The binder covers a surface of the Acetobacter inhibitor of vertebrate lysozyme that is formed mainly by two stretches of β-strand and the short loop joining them, with a smaller patch of loop and helix nearby. The starting design is an 89-residue minibinder that meets this surface with its first helix, its second strand and the loop between the two.

Target sequence: MNADHIFYCNTRAETRKRTNTMRCLKITLLTLCLATPALAQNGTYTAELAHGPKFAKAYQKMAQLPAWVTGKDVVSVPTKAITLSGHSYTVGHLCKPHDCGDNQLDIVFADDGKATWGLLSRTYGKTLYQMPLGEPEPAILDALQASYRSNNPN

Starting binder sequence: MKKKKKVKHIKLKESKNDDDLTFEVELSFVYSEDEDPEELVEEYIEELFEEIEKVLGLDKIMIFYIDIEDYENENGERVITIRIRFKAL

Modelled complex:
């Protein structure tokens, strides 16, 4: 339950090329229709970015507990770009498998790869516990809270 | 029985550098060498959250410090002490 999930994601990316190709067919054509799924990588998924070469060191330093946060099974959504005070950042969201409503992590990634900041959100009973990770400044903490609210609209 | 831990205390602590009212809770427990301390810490943090809710009944809490010490006491026992400092939102 570790690197295997990453491997599965990678193997999906190669199914194919049926791309240019068109020619076969025409009619077929339409066939192109294809397609599909090669899901556009508009935003890198949060877990892929957090464990990728640019941010893995900063993320591991930031995210020491709880154990699910560094696990390979996390539920992950695509990241989004934001701008704060003229600087670019990327925001992502993760949650704990099988318990996403009650265990969530919002993350801001610094554009230069040198830092990440997080907001860990846990619901226990009727109380929401939030813990900032990585000592975010107020503007970053506000962005983390906005990400939490965007992923928890009710 | 695995429920042999104690919440040591909950203290109201005022920040000297801020006007914010802050709180601290602490739990200490002895553990044996065949137990995994990281797993115990995660379990006991949830028990600390349960005590915070029972005592304070807050809707939303911002945690700004967790301090976890793993040490050997004067009797040669392995001890973990978890401290959480937080404020109400």
């Amino acid at each position: 339950m570790n690197a295997d999930h990453i491997f599965y994601c990678n193997t999906r990316a190669e199914t194919r090329k049926r791309t240019n190709t068109m020619r076969c067919l025409k009619i077929t054509l339409l066939t192109l229709c294809l397609a599909t799924p090669a899901l556009a990588q508009n935003g890198t998924y949060t877990a892929e970015l957090a464990h990728g070469p640019k941010f893995a060191k900063a993320y591991q330093k930031m995210a020491q507990l709880p154990a699910w946060v560094t696990g390979k099974d996390v539920v992950s959504v695509p990241t989004k770009a934001i701008t704060l005070s003229g600087h670019s950042y990327t925001v992502g969201h993760l949650c704990k498998p099988h318990d996403c409503g009650d265990n969530q992590l919002d993350i801001v990634f610094a554009d230069d790869g040198k830092a990440t900041w997080g907001l860990l959100s846990r619901t226990y009973g009727k109380t929401l516990y939030q813990m900032p990770l990585g000592e975010p400044e107020p503007a970053i903490l506000d962005a983390l809270q906005a990400s939490y609210r965007s992923n928890n609209p009710n | 029985m695995k429920k042999k831990k104690k919440v040591k205390h909950i203290k109201l602590k005022e920040s000297k550098n801020d006007d914010d009212l802050t709180f601290e809770v602490e739990l200490s427990f002895v553990y044996s060498e065949d137990e995994d301390p990281e797993e115990l810490v995660e379990e006991y943090i949830e028990e600390l959250f349960e005590e915070i809710e029972k005592v304070l009944g807050l809707d939303k809490i911002m945690i700004f410090y967790i301090d976890i010490e793993d040490y050997e006491n004067e009797n040669g026992e392995r001890v973990i002490t978890i401290r959480i400092r937080f404020k109400a939102l």

All structures and effects described here are computed rather than measured, and each outcome comes from comparing the predicted interfaces of two designs. Every variant is built on, and judged against, the parent sequence, meaning the highest-ranked design at that point. Mutations are always in the binder.

## Position 63

The first variant changes I to V at position 63, in the binder's second strand. I63 rests against target Y129 and M131, and its backbone hydrogen-bonds to that of Q130. The mutation is predicted to be deleterious, and the variant cannot be placed on the target with confidence. Valine suits a strand but is one carbon shorter, so it may leave a hydrophobic space unfilled.

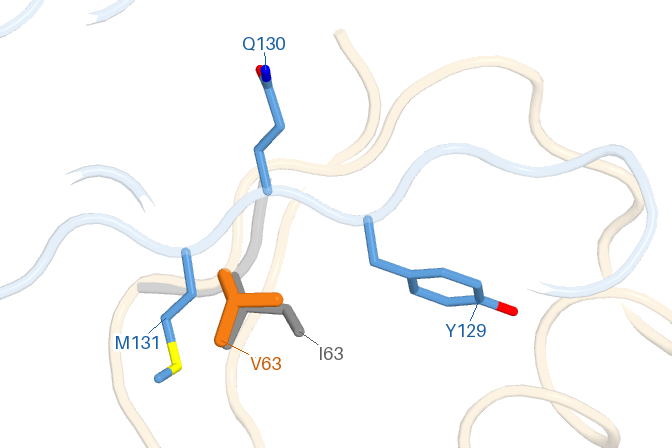
I to V at position 63, laid onto the parent's pose near target Y129, Q130 and M131, with the old side chain in gray, the new one in orange and target residues in blue. Each close-up shows one of several predicted models, with close polar atoms joined by dashes; the description keeps to bonds found in a majority of the models.

## Position 53

In the first helix, E53 hydrogen-bonds to the backbone of target K126. Changing E to Q at position 53 is predicted to be neutral, and the parent is retained. The glutamine only grazes target residues 124 to 127 and Y129, and as the binder settles differently, its E46 loses a salt bridge to target R122. Neither lost bond appears decisive in this setting.

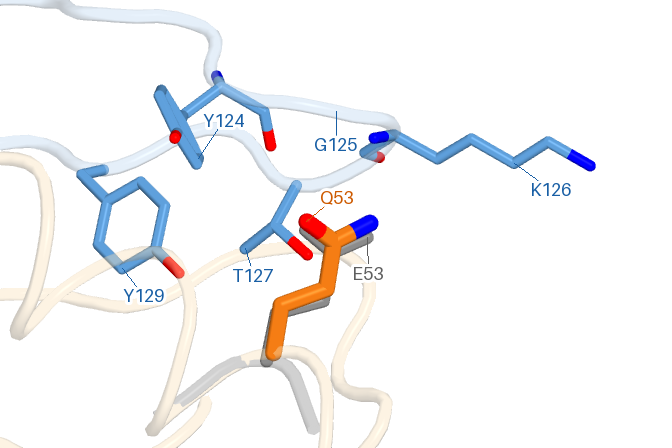
E to Q at position 53, beside target Y124, G125, K126, T127 and Y129.

## Position 52

The neighbouring mutation, I to V at position 52, shortens a helix residue that only brushes target Y129. This variant ranks level with the parent and is not adopted. The binder moves and V52 has no lasting contact with the target, which suggests that the original contact contributes little.

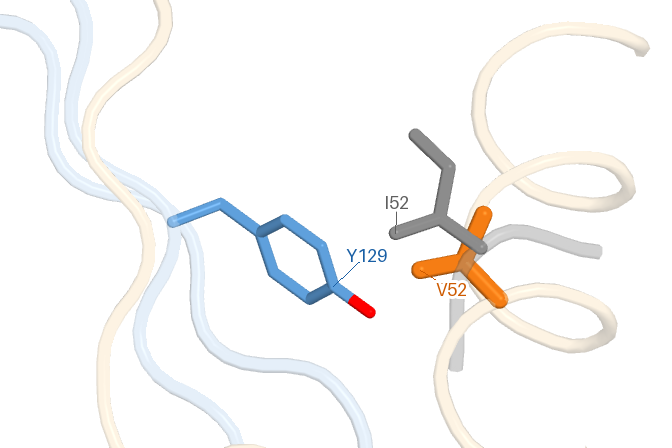
I to V at position 52, with target Y129.

## Positions 42, 53 and 62

This variant combines E to M at position 42, E to D at position 53 and M to Q at position 62. The two helix glutamates hydrogen-bond to the target backbone at A67 and K126, respectively, while M62 in the second strand lies against target L119, Q130 and P132. Predicted affinity is much lower, and no reliable binding arrangement emerges. Losing a carboxylate, shortening another and putting a polar amide on a largely nonpolar patch could each be costly, but their effects cannot be separated.

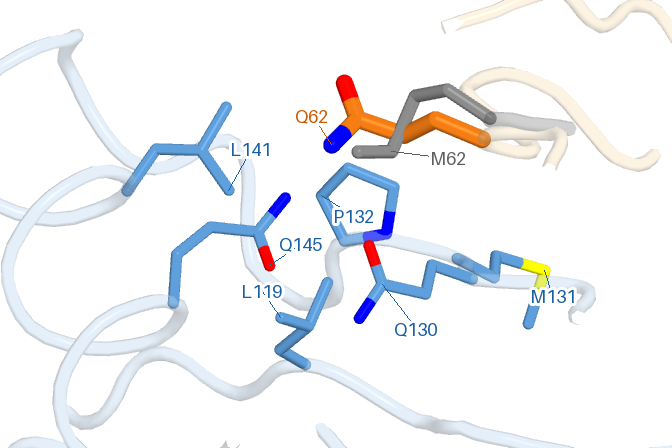
M to Q at position 62, laid onto the parent's pose among target L119, Q130, M131, P132, L141 and Q145.

## Position 59

D59 lies in the loop leading into the second strand, where it forms a backbone hydrogen bond with the backbone of target L128. Changing D to P at position 59 is expected to enhance affinity, and the variant becomes the parent sequence. Proline keeps that bond, although the binder repositions and its M62 leaves target L119. The contacts do not explain the gain. One possibility is that the proline ring holds the loop in a shape suited to pairing with the target strand.

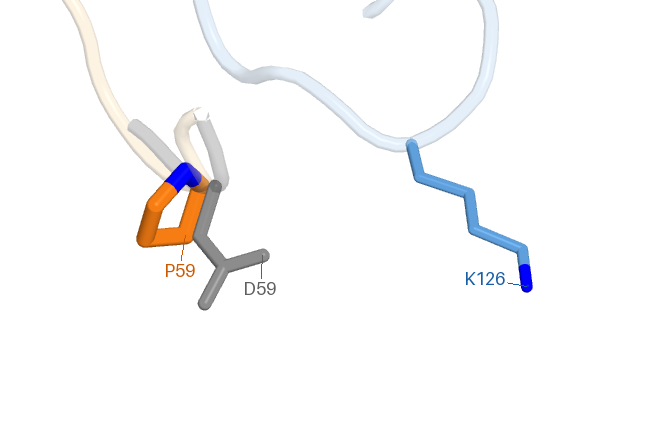
D to P at position 59 near target K126, with the old binder laid onto the new pose.

## Position 59 revisited

The next mutation, P to K at position 59, replaces the proline whose backbone pairs with target L128. It comes out behind in the prediction, so proline stays. The backbone bond persists, and in the altered arrangement binder E50 even gains a hydrogen bond to target Y124. Since both aspartate and lysine rank below proline, backbone rigidity is a likelier explanation than charge.

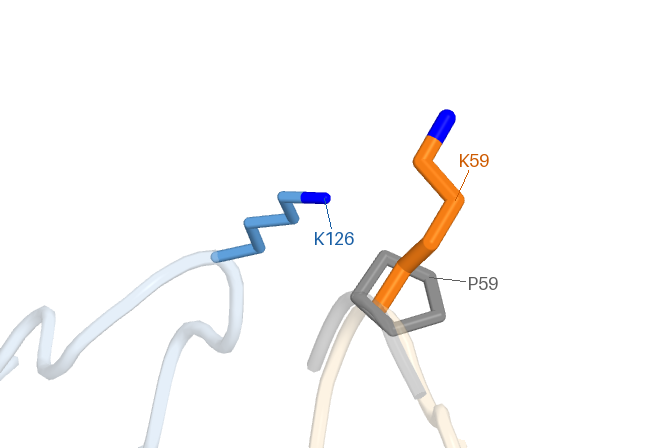
P to K at position 59 near target K126, with the old binder laid onto the new pose.

## Positions 38, 42 and 85

Here the mutations are E to L at position 38, E to D at position 42 and R to A at position 85. E38 in the first helix and R85 in the third strand make no consistent target contact, whereas E42 in the current parent touches target P66 and forms a salt bridge with R122. Predicted affinity is essentially unchanged, and the parent is kept. The binder adjusts, and none of the new residues engages the target steadily. The contacts of E42 therefore seem dispensable, unless the other mutations offset their loss.

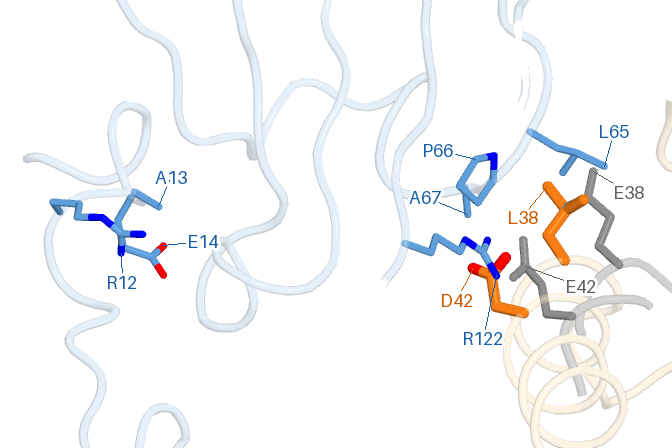
E to L at position 38 and E to D at position 42, with target R12, A13, E14, L65, P66, A67 and R122.

## Position 50

Changing E to F at position 50 puts an aromatic ring in place of a helix glutamate that leans on target Y124. The variant ranks worse and is set aside. Although two rings might stack in principle, the binder moves and F50 finds no stable partner. The flexible, polar glutamate probably fits beside this tyrosine more readily than a rigid hydrophobic group.

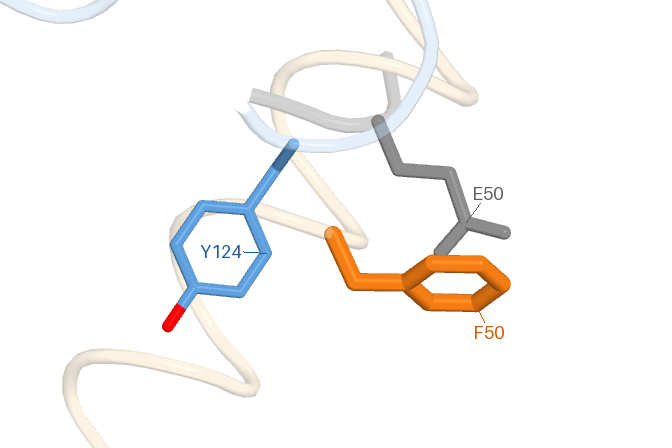
E to F at position 50, with target Y124.

## Positions 60, 63 and 67

The second strand now receives K to W at position 60, I to Q at position 63 and D to L at position 67. K60 lies against target L128, I63 contacts target Y129 and M131 while pairing with Q130, and D67 has no regular partner on the target. The combination is predicted to be strongly deleterious, leaving the binder without a dependable placement. A polar residue at position 63 is a plausible cause, given that even valine ranks worse there, but the bulky tryptophan or the leucine may also contribute.

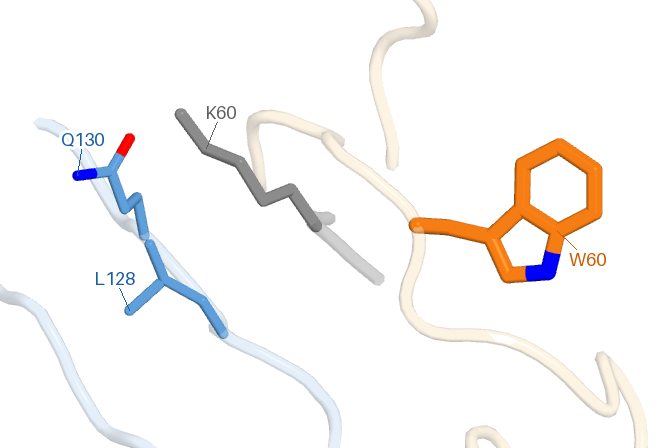
K to W at position 60, laid onto the parent's pose beside target L128 and Q130.

## Position 66

Further along the same strand, binder I66 touches target M131. With I to M at position 66, predicted affinity is higher, and this variant takes over as the parent sequence. M66 contacts the same target methionine, while the binder shifts and its E46 loses the salt bridge to target R122. No added contact accounts for the improvement, though an unbranched, flexible side chain may fit M131 more closely.

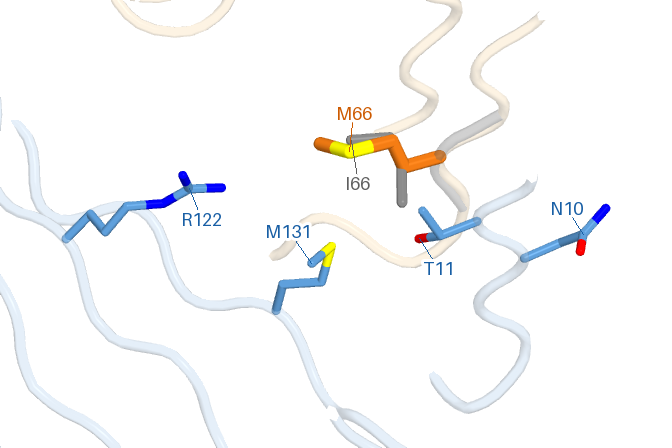
I to M at position 66 with target N10, T11, R122 and M131, the old binder laid onto the new pose.

## Positions 49, 57 and 60

This variant introduces F to Y at position 49, G to D at position 57 and K to R at position 60. F49 in the helix sits against target R122, Y124 and Y129, and its backbone hydrogen-bonds to Y129. G57 in the loop makes no sustained target contact, and K60 touches target L128. Together the mutations are predicted to be beneficial, and all three pass into the parent sequence.

Y49 keeps the contacts with both target tyrosines, including the hydrogen bond, but not that with R122. R60 still meets L128, and D57 remains unengaged. In the new arrangement, binder E46 recovers its salt bridge with target R122, and binder E53 trades its contacts with target G125 and K126 for hydrogen bonds to T127 and Y129. Binder I52 loses contact with Y129. The reorganized polar bonds may underlie the gain, which cannot be assigned to any one mutation.

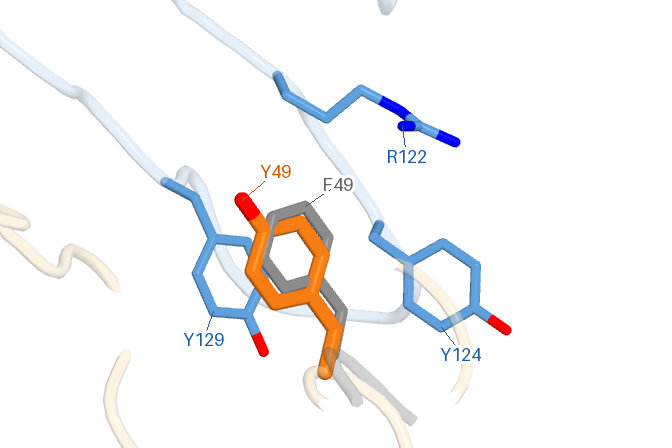
F to Y at position 49, with target R122, Y124 and Y129.

## Position 53 revisited

Changing E to A at position 53 removes the carboxylate that now hydrogen-bonds to target T127 and Y129. The mutation is expected to reduce affinity and is not kept. Alanine scarcely reaches either residue. The binder shifts, bringing its E42 against target L65 and A67 and its Y49 against R122, but these contacts evidently do not compensate. As glutamine was tolerated in an earlier parent, length and polarity may matter more here than charge.

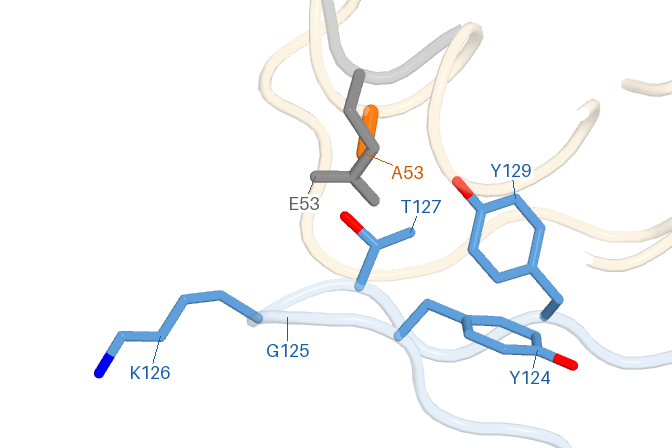
E to A at position 53, beside target Y124, G125, K126, T127 and Y129.

## Positions 49, 58 and 89

The mutations here are Y to R at position 49, L to I at position 58 and L to M at position 89. Y49 contacts target Y124 and Y129, the backbone of loop residue L58 hydrogen-bonds to target T127, and the terminal L89 lightly touches target Q130 and Q145. The variant comes out far behind in the prediction, and its position on the target is uncertain. Exchanging an aromatic ring for a positive charge near target R122 is the most suspect change, although this variant does not isolate it.

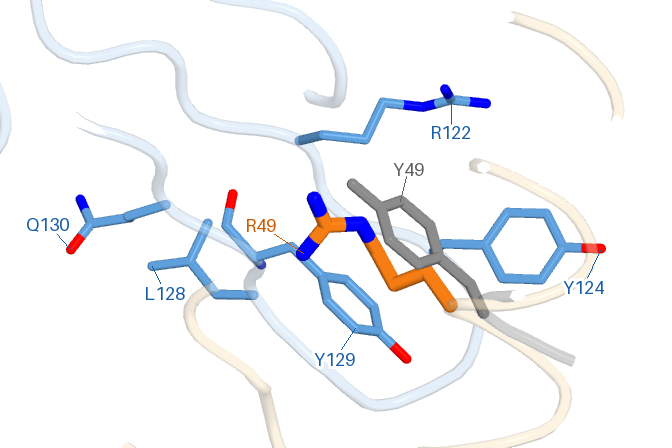
Y to R at position 49, laid onto the parent's pose among target R122, Y124, L128, Y129 and Q130.

## Position 58

Changing L to V at position 58 shortens the loop residue whose backbone bonds to target T127. The predicted effect is neutral, so leucine remains. Valine preserves the bond, and a shift of the binder brings its E42 against target A67. A contact made through the backbone would be expected to tolerate such a modest side-chain change.

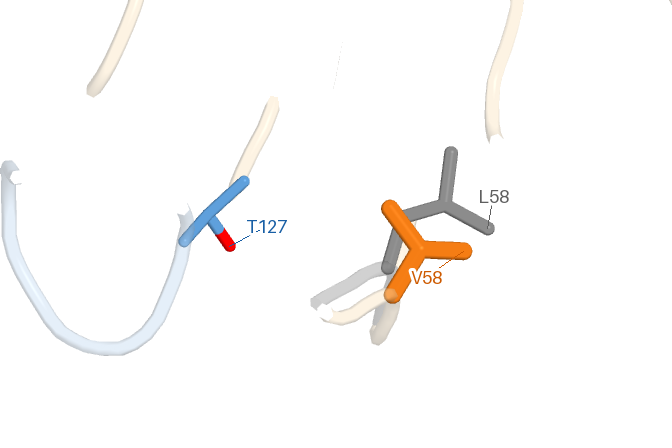
L to V at position 58 with target T127, the old binder laid onto the new pose.

## Position 61

I61 in the second strand nestles against target T127 and Y129, and its backbone pairs with L128 and Q130. Changing I to Y at position 61 gives a variant that ranks much worse. Tyrosine retains these contacts, but the binder is displaced and its E42 loses the hydrogen bond to the backbone of target A67. That alone hardly explains so large a drop, and the ring may simply be too bulky for the space.

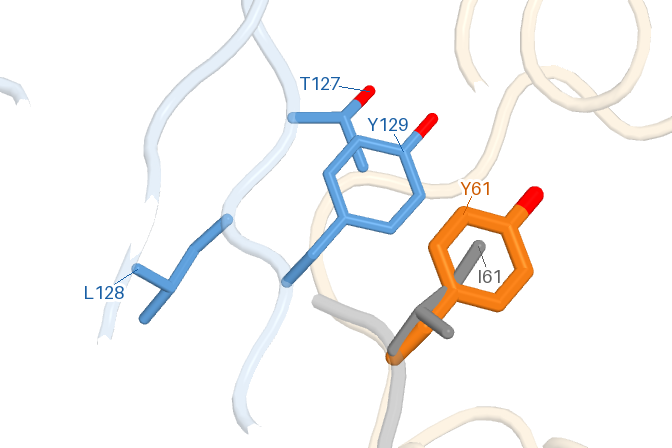
I to Y at position 61 with target T127, L128 and Y129, the old binder laid onto the new pose.

## What the predictions favor

The best design overall differs from the start by F to Y at position 49, G to D at position 57, D to P at position 59, K to R at position 60 and I to M at position 66. It ranks far better than the starting design, and its interface is predicted with confidence.

Final binder sequence: MKKKKKVKHIKLKESKNDDDLTFEVELSFVYSEDEDPEELVEEYIEELYEEIEKVLDLPRIMIFYMDIEDYENENGERVITIRIRFKAL

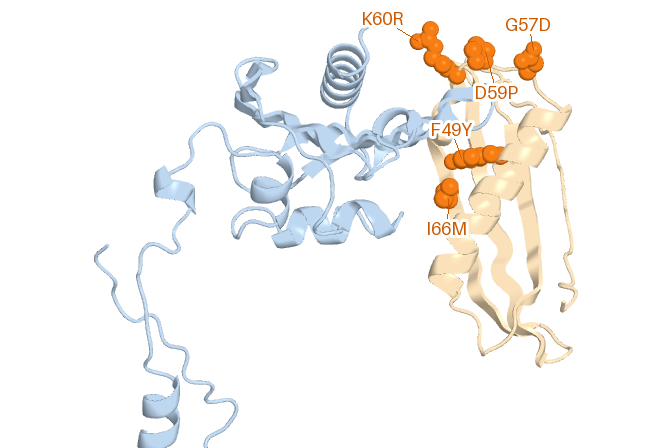
The final complex, with the target in pale blue, the binder in pale orange and the side chains that differ from the start as orange spheres.

The predictions favor a binder whose backbone, from position 58 to 63, hydrogen-bonds along target T127, L128 and Q130, with proline at position 59. The side chains meeting target Y129 and M131 are best kept aliphatic and closely matched in size: isoleucine at positions 61 and 63, and methionine at 66. Methionine at position 62 and lysine or arginine at 60 cover target P132 and L128, respectively, though neither position is varied alone.

On the helix, the favored pattern is an aromatic residue at position 49 against target Y124 and Y129, glutamate at 50 beside Y124, and a long polar residue at 53 reaching T127 and Y129. Binder E42 and E46 add bonds to target A67 and R122, but these appear less critical, and positions 52 and 58 tolerate valine.

The changes to avoid are tyrosine at position 61, valine at 63, phenylalanine at 50, alanine at 53 and giving up proline at 59. Arginine at position 49 and glutamine at 62 or 63 also warrant caution, although they occur only alongside other mutations in variants with much lower predicted affinity.